# Fitting a minibinder to a bacterial PTS EIIA domain

How does a small protein grip a surface where greasy side chains lie among charges and exposed backbone? Covering the hydrophobic parts is favorable, but polar groups that lose their water need new partners. That is the problem at this largely helical site on a bacterial PTS EIIA type-4 domain-containing protein.

Target sequence: MIHGIILTHGPIGDAMIEAVRCIMGLDEGLHSLIVNNMSVTEISSRLSALILAPEVRQDGVIVMASLKGGSCWNVAVAVAKNHAHVRVISGVNLSMVLSFVTKRDSLTLDKLADAVVKDGLRGIMLHVAE

Starting binder, 77 residues: MSPAEEAERIFREMKDIFVNNPDKMTPEQKRRLAELLPKLLPLIAELAEDDPDALDFIFDPYYLRIYGFVKREEAKQ

Predicted structure:
Amino acid sequence: MIHGIILTHGPIGDAMIEAVRCIMGLDEGLHSLIVNNMSVTEISSRLSALILAPEVRQDGVIVMASLKGGSCWNVAVAVAKNHAHVRVISGVNLSMVLSFVTKRDSLTLDKLADAVVKDGLRGIMLHVAE
Amino acid sequence: MSPAEEAERIFREMKDIFVNNPDKMTPEQKRRLAELLPKLLPLIAELAEDDPDALDFIFDPYYLRIYGFVKREEAKQ
């Protein structure tokens, strides 16, 4: 099973996982890492421990970070450079997490990462009055 | 029948079978949902490659609920 790690400030990842559980009754292979008051070194250490855990690293990992260019993103990208089984996405939203859970069993790691990005973008729409 | 038409037909059958209370579904209905989901998944993947906006299954509450139901039933076995 490909695992997902939601890497954010505040309990955003916990809330997203709870929403997925409420909608689908599933939460397997989803993890939240809250980086409040952590140094770059602490974030790197905790993220590395998760991605190297035997049950997590087996089939690959997608890290879903919050802000592009933020500390979560920068640390995740740096950690991922040393681990071929890890992919990093920014701008996590609920559509991305739902896409991940529903597609991880039928796609390769790279195709799954691409699908999650596409679904996260197409889940965002401005309603325009006609 | 196109892949999109086949996907919509399969998903319509799944919605017609699915009831909000799992205790009211017969074993045959549950088995049929478990048969249909694997047929639908490859079609969704194919359509997403050609036109990512063609089908929005992941935004349909019934798709998400049925997917979750089938996966939970698999875990009991």

Each mutant is made from the running best and compared with it. Every structure here, and every gain or loss in binding, is a computed estimate rather than a measurement.

## 1. Y67F

Q: What happens to binding when the binder carries Y67F?

A: It probably deteriorates sharply. From helix 3, Y67 rests against target M24, L26 and T102 and hydrogen-bonds to the backbone of V101 and T102. Phenylalanine lacks only the hydroxyl, yet the mutant cannot be placed reliably, suggesting that those bonds matter.

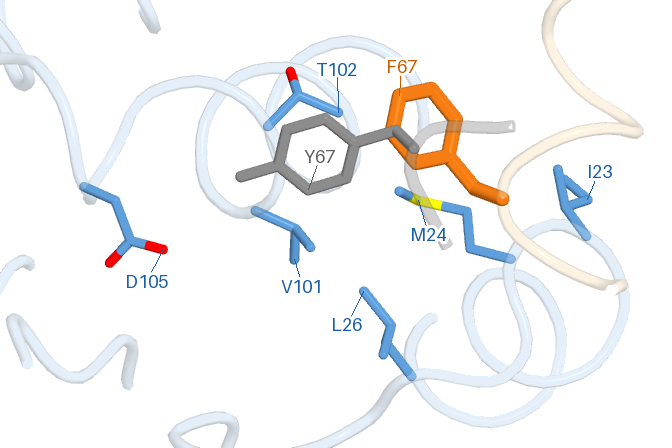
Y67F overlaid on the earlier pose, with the old side chain gray, the new one orange and target residues, including V101 and T102, blue. Throughout, dashed lines are the polar contacts of just the one model drawn; the text goes by what most predictions agree on, which may be fewer bonds.

## 2. Y67P

Q: True or false: Y67P strengthens binding.

A: False; predicted binding gets much weaker, and no convincing complex emerges. Proline gives up both ring and hydroxyl, and may also distort helix 3.

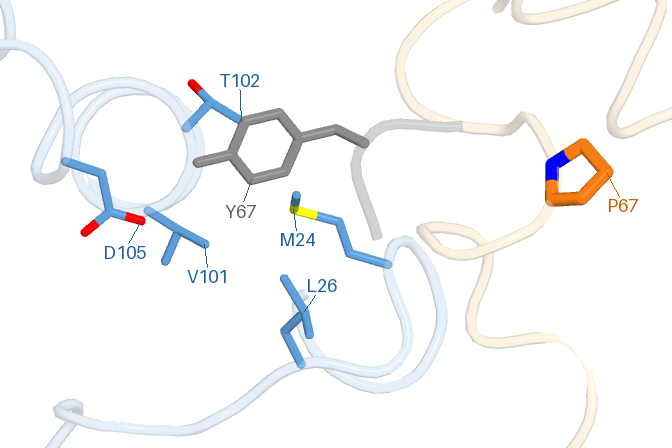
Y67P overlaid on the earlier pose, near target M24, L26 and T102.

## 3. Y67L

Q: Is binding enhanced by Y67L?

A: No, it is predicted to be greatly diminished, with the binder's placement uncertain. Leucine suits helices and is hydrophobic, but that apparently cannot replace tyrosine's shape and its reach to the target backbone.

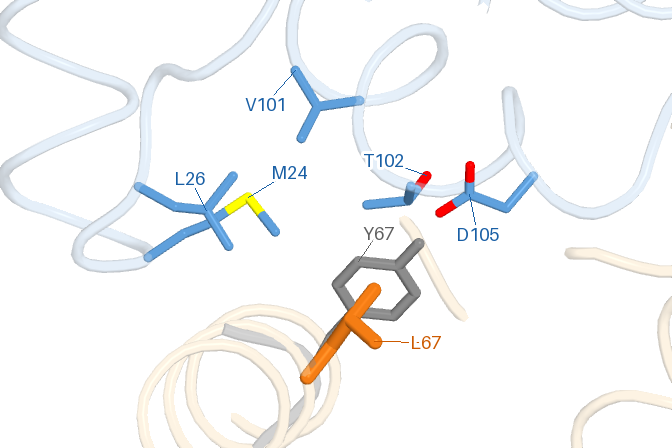
Y67L beside target M24, L26, V101 and T102.

## 4. Y63T

Q: What does Y63T do to binding?

A: Binding probably falls steeply. Y63, a helical turn from binder Y67, lies against target T102. With threonine there is no dependable bound arrangement, perhaps because its short side chain cannot span the gap.

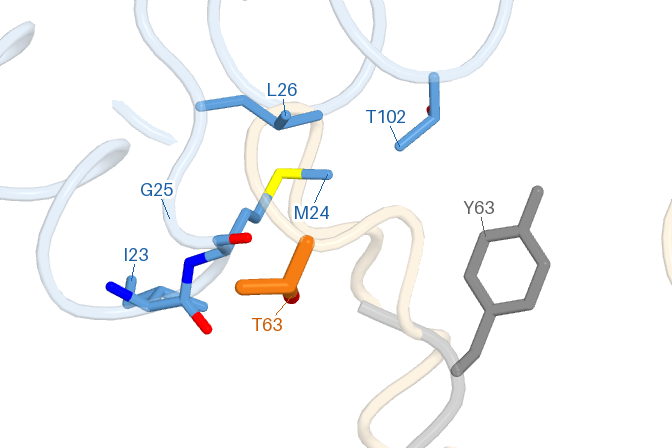
Y63T overlaid on the earlier pose, near target M24 and T102.

## 5. Y63E

Q: True or false: Y63E tightens binding.

A: False; modelled binding is far weaker, without a clear docking position. Glutamate is longer than threonine but charged. Both results suggest that target T102 is better covered by a broad, neutral ring.

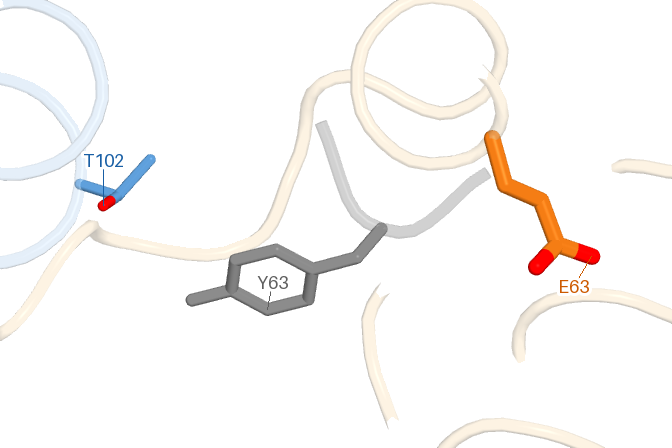
Y63E overlaid on the earlier pose, beside target T102.

## 6. I58T

Q: Does I58T enhance binding?

A: No, a large drop is predicted. Binder loop residue I58 leans on target D119. Threonine keeps the branched shape but is smaller and more polar, and lost nonpolar bulk may be why no trustworthy complex appears.

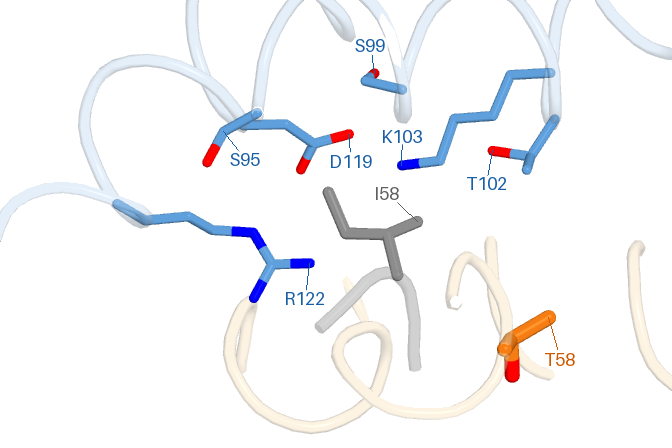
I58T overlaid on the earlier pose, near target S99 and D119.

## 7. K71D

Q: How does binding respond to K71D?

A: It probably deteriorates badly. On helix 3, K71 lies along target L26 and forms a salt bridge with D105. The mutant's placement is unresolved, but aspartate would plausibly cover less of L26 and repel D105.

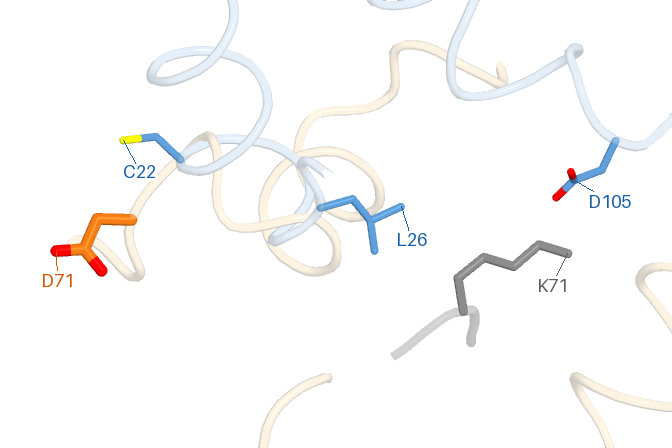
K71D overlaid on the earlier pose, near target L26 and D105.

## 8. E49A

Q: True or false: E49A improves binding.

A: False; computed binding weakens greatly. Binder loop residue E49 forms a salt bridge with target K111, which alanine cannot do. No reliable fit remains, so the charge may help orient the binder.

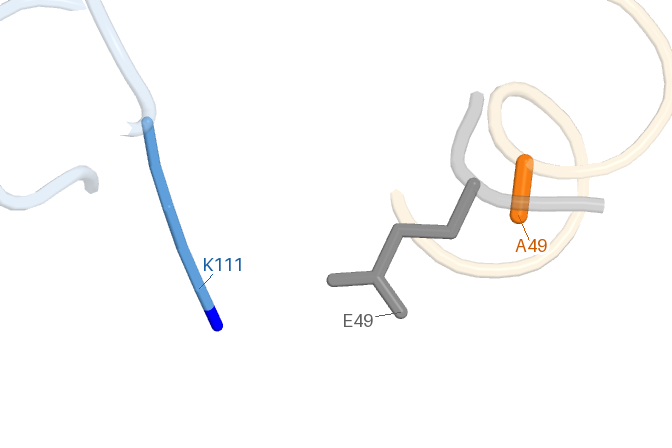
E49A overlaid on the earlier pose, beside target K111.

## 9. R72F

Q: Is binding enhanced by R72F?

A: No, it is expected to be much diminished. R72, on helix 3, hydrogen-bonds to the backbone of target M24 and sits against G25. Phenylalanine's ring cannot donate that bond, which may explain the lack of a settled complex. The starting design is still the running best.

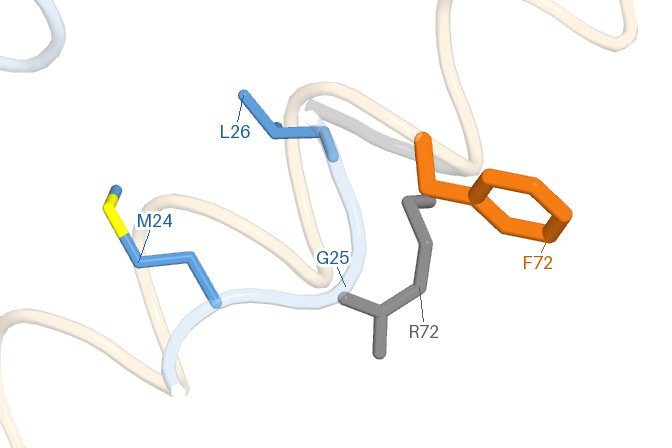
R72F beside target M24, G25 and L26.

## 10. L41T

Q: What happens to binding with L41T?

A: It probably improves. L41, on helix 2, only grazes target T102, and threonine just brushes S106 instead. A smaller, polar residue may suit this fringe, though such faint contacts hardly explain the gain. L41T joins the running best.

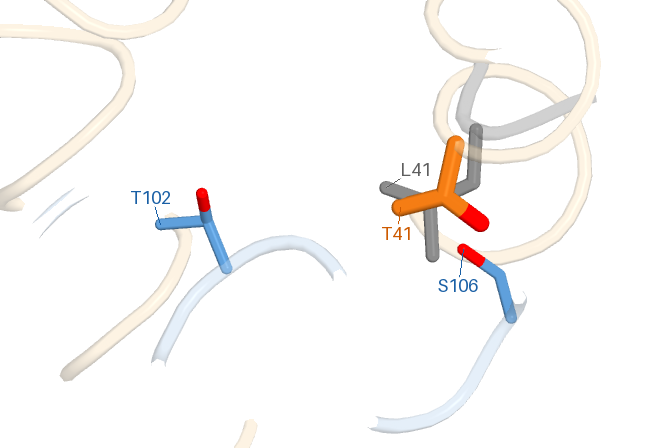
L41T with target T102 and S106.

## 11. L55P

Q: True or false: L55P strengthens binding.

A: True, predicted binding improves. Binder loop residue L55 makes a backbone hydrogen bond to target R122, whereas proline has no lasting target contact. The contacts do not account for the gain; proline's restricted backbone may hold the loop in a useful shape. L55P is carried forward.

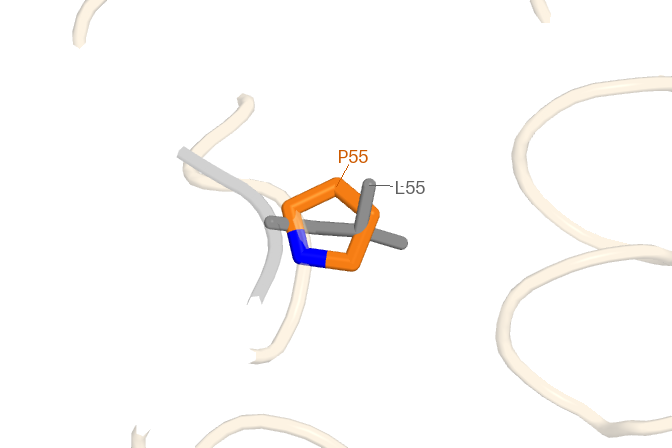
L55P, with no target residue near enough to draw.

## 12. F59V

Q: Does F59V enhance binding?

A: No, modelled binding drops sharply. In the binder loop, F59 spreads over target S95, R122 and G123. Glycine leaves room for a ring to lie close, and valine is probably too small to fill that space. The mutant has no well-defined bound position.

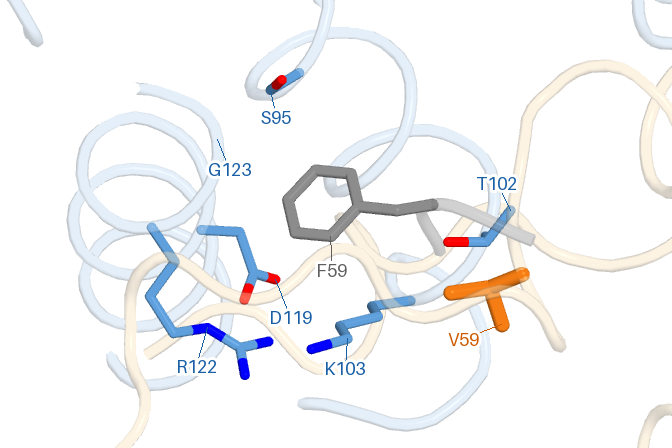
F59V overlaid on the earlier pose, near target S95, R122 and G123.

## 13. I44D

Q: What does I44D do to binding?

A: Binding probably deteriorates. I44, on helix 2, scarcely meets target K103, while aspartate forms a salt bridge with it. The new pair may not repay the cost of stripping water from the charges, or aspartate's poor fit to a helix.

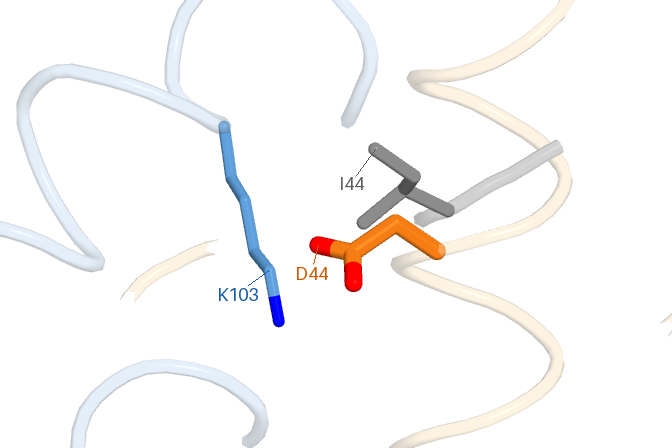
I44D beside target K103.

## 14. L64N

Q: True or false: L64N tightens binding.

A: False; predicted binding gets weaker. L64, on helix 3, nestles among target I23, M24 and L98. Asparagine only skims these and T102, and binder F59 loses its contact with target S95. A polar amide seems ill matched to this oily patch.

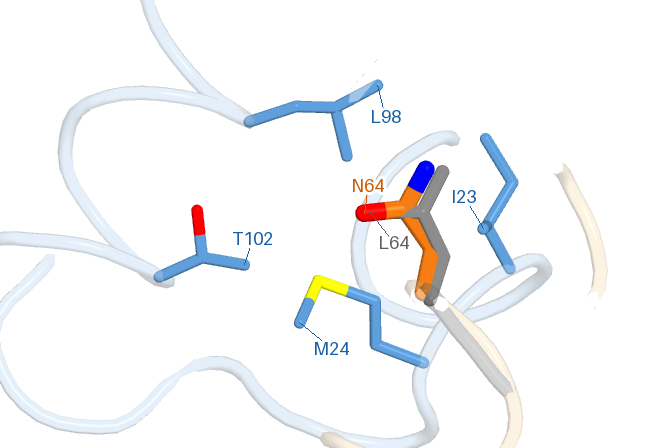
L64N among target I23, M24, L98 and T102.

## 15. A48L

Q: Is binding enhanced by A48L?

A: No, it is computed to be diminished. Binder loop residue A48 lightly touches target K103, while leucine presses against R122. The extra contact does not explain the loss, though added bulk could disturb an arginine that binder D56 and F59 also use.

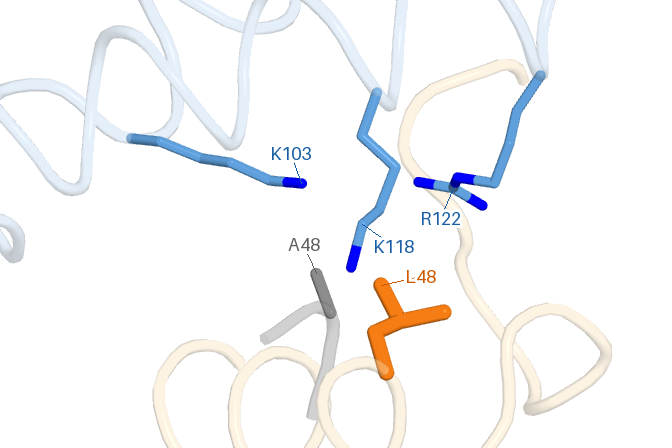
A48L with target K103, K118 and R122.

## 16. Y67R

Q: How does binding respond to Y67R?

A: It probably deteriorates severely. Arginine keeps tyrosine's contacts with target M24, T102 and the V101 backbone, adding a hydrogen bond to the T102 backbone and a salt bridge with D105. It loses the packing against target L26, however. Taken together, the substitutions here suggest a need for both ring and hydroxyl.

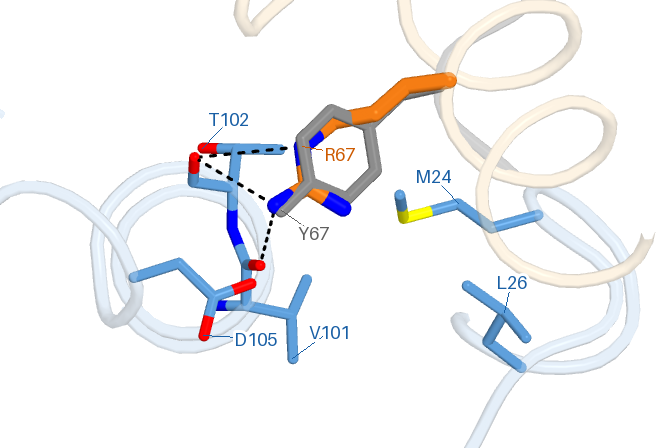
Y67R with target M24, L26, V101, T102 and D105.

## 17. A54T

Q: True or false: A54T strengthens binding.

A: True, predicted binding improves, and A54T is kept. Binder loop residue A54 has no consistent target contact, and threonine only just reaches target R122. Elsewhere, binder E49 gains a salt bridge with target K103 and contact with A115, while nearing the like-charged D119. The benefit may therefore come indirectly, through a shifted loop.

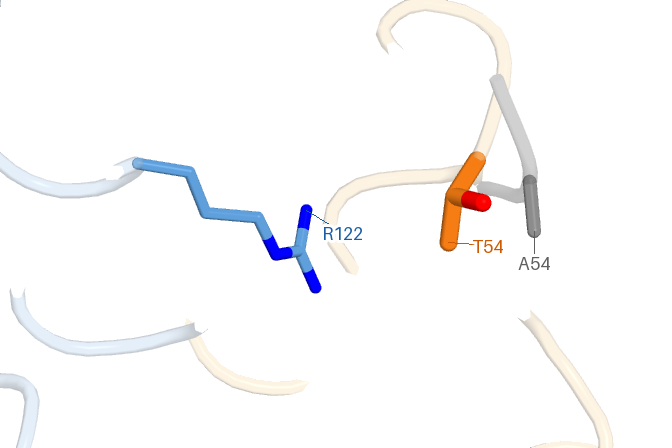
A54T beside target R122.

## What this target wants

The overall best is L41T/A54T/L55P, predicted to bind far better than the start, with a confidently modelled interface.

Final sequence: MSPAEEAERIFREMKDIFVNNPDKMTPEQKRRLAELLPKLTPLIAELAEDDPDTPDFIFDPYYLRIYGFVKREEAKQ

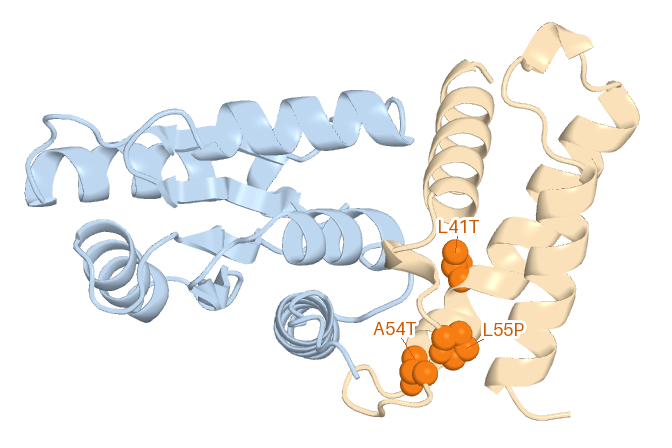
The final complex, with the target pale blue, the binder pale orange and the L41T/A54T/L55P side chains as orange spheres.

On binder helix 3, the predictions favor hydrophobic L64 against target I23, M24 and L98, aromatic Y63 over target T102, and Y67 for both packing and backbone hydrogen bonding. Beside them, they favor positive K71 for target D105 and a donor, R72, for the target M24 backbone.

In the binder loop, they favor nonpolar bulk at I58 and F59, facing target D119, R122 and G123, and an acid at E49. Binder D50 and D56 also pair with target K118 and R122, though neither is tested by substitution.

The predicted gains come from the margins: threonine at binder positions 41 and 54, and proline at 55. The predictions argue against shrinking the central side chains, making them polar or reversing the charge of K71. They also warn against judging a substitution by an added contact alone, since I44D, A48L and Y67R each make a new one and still fare worse.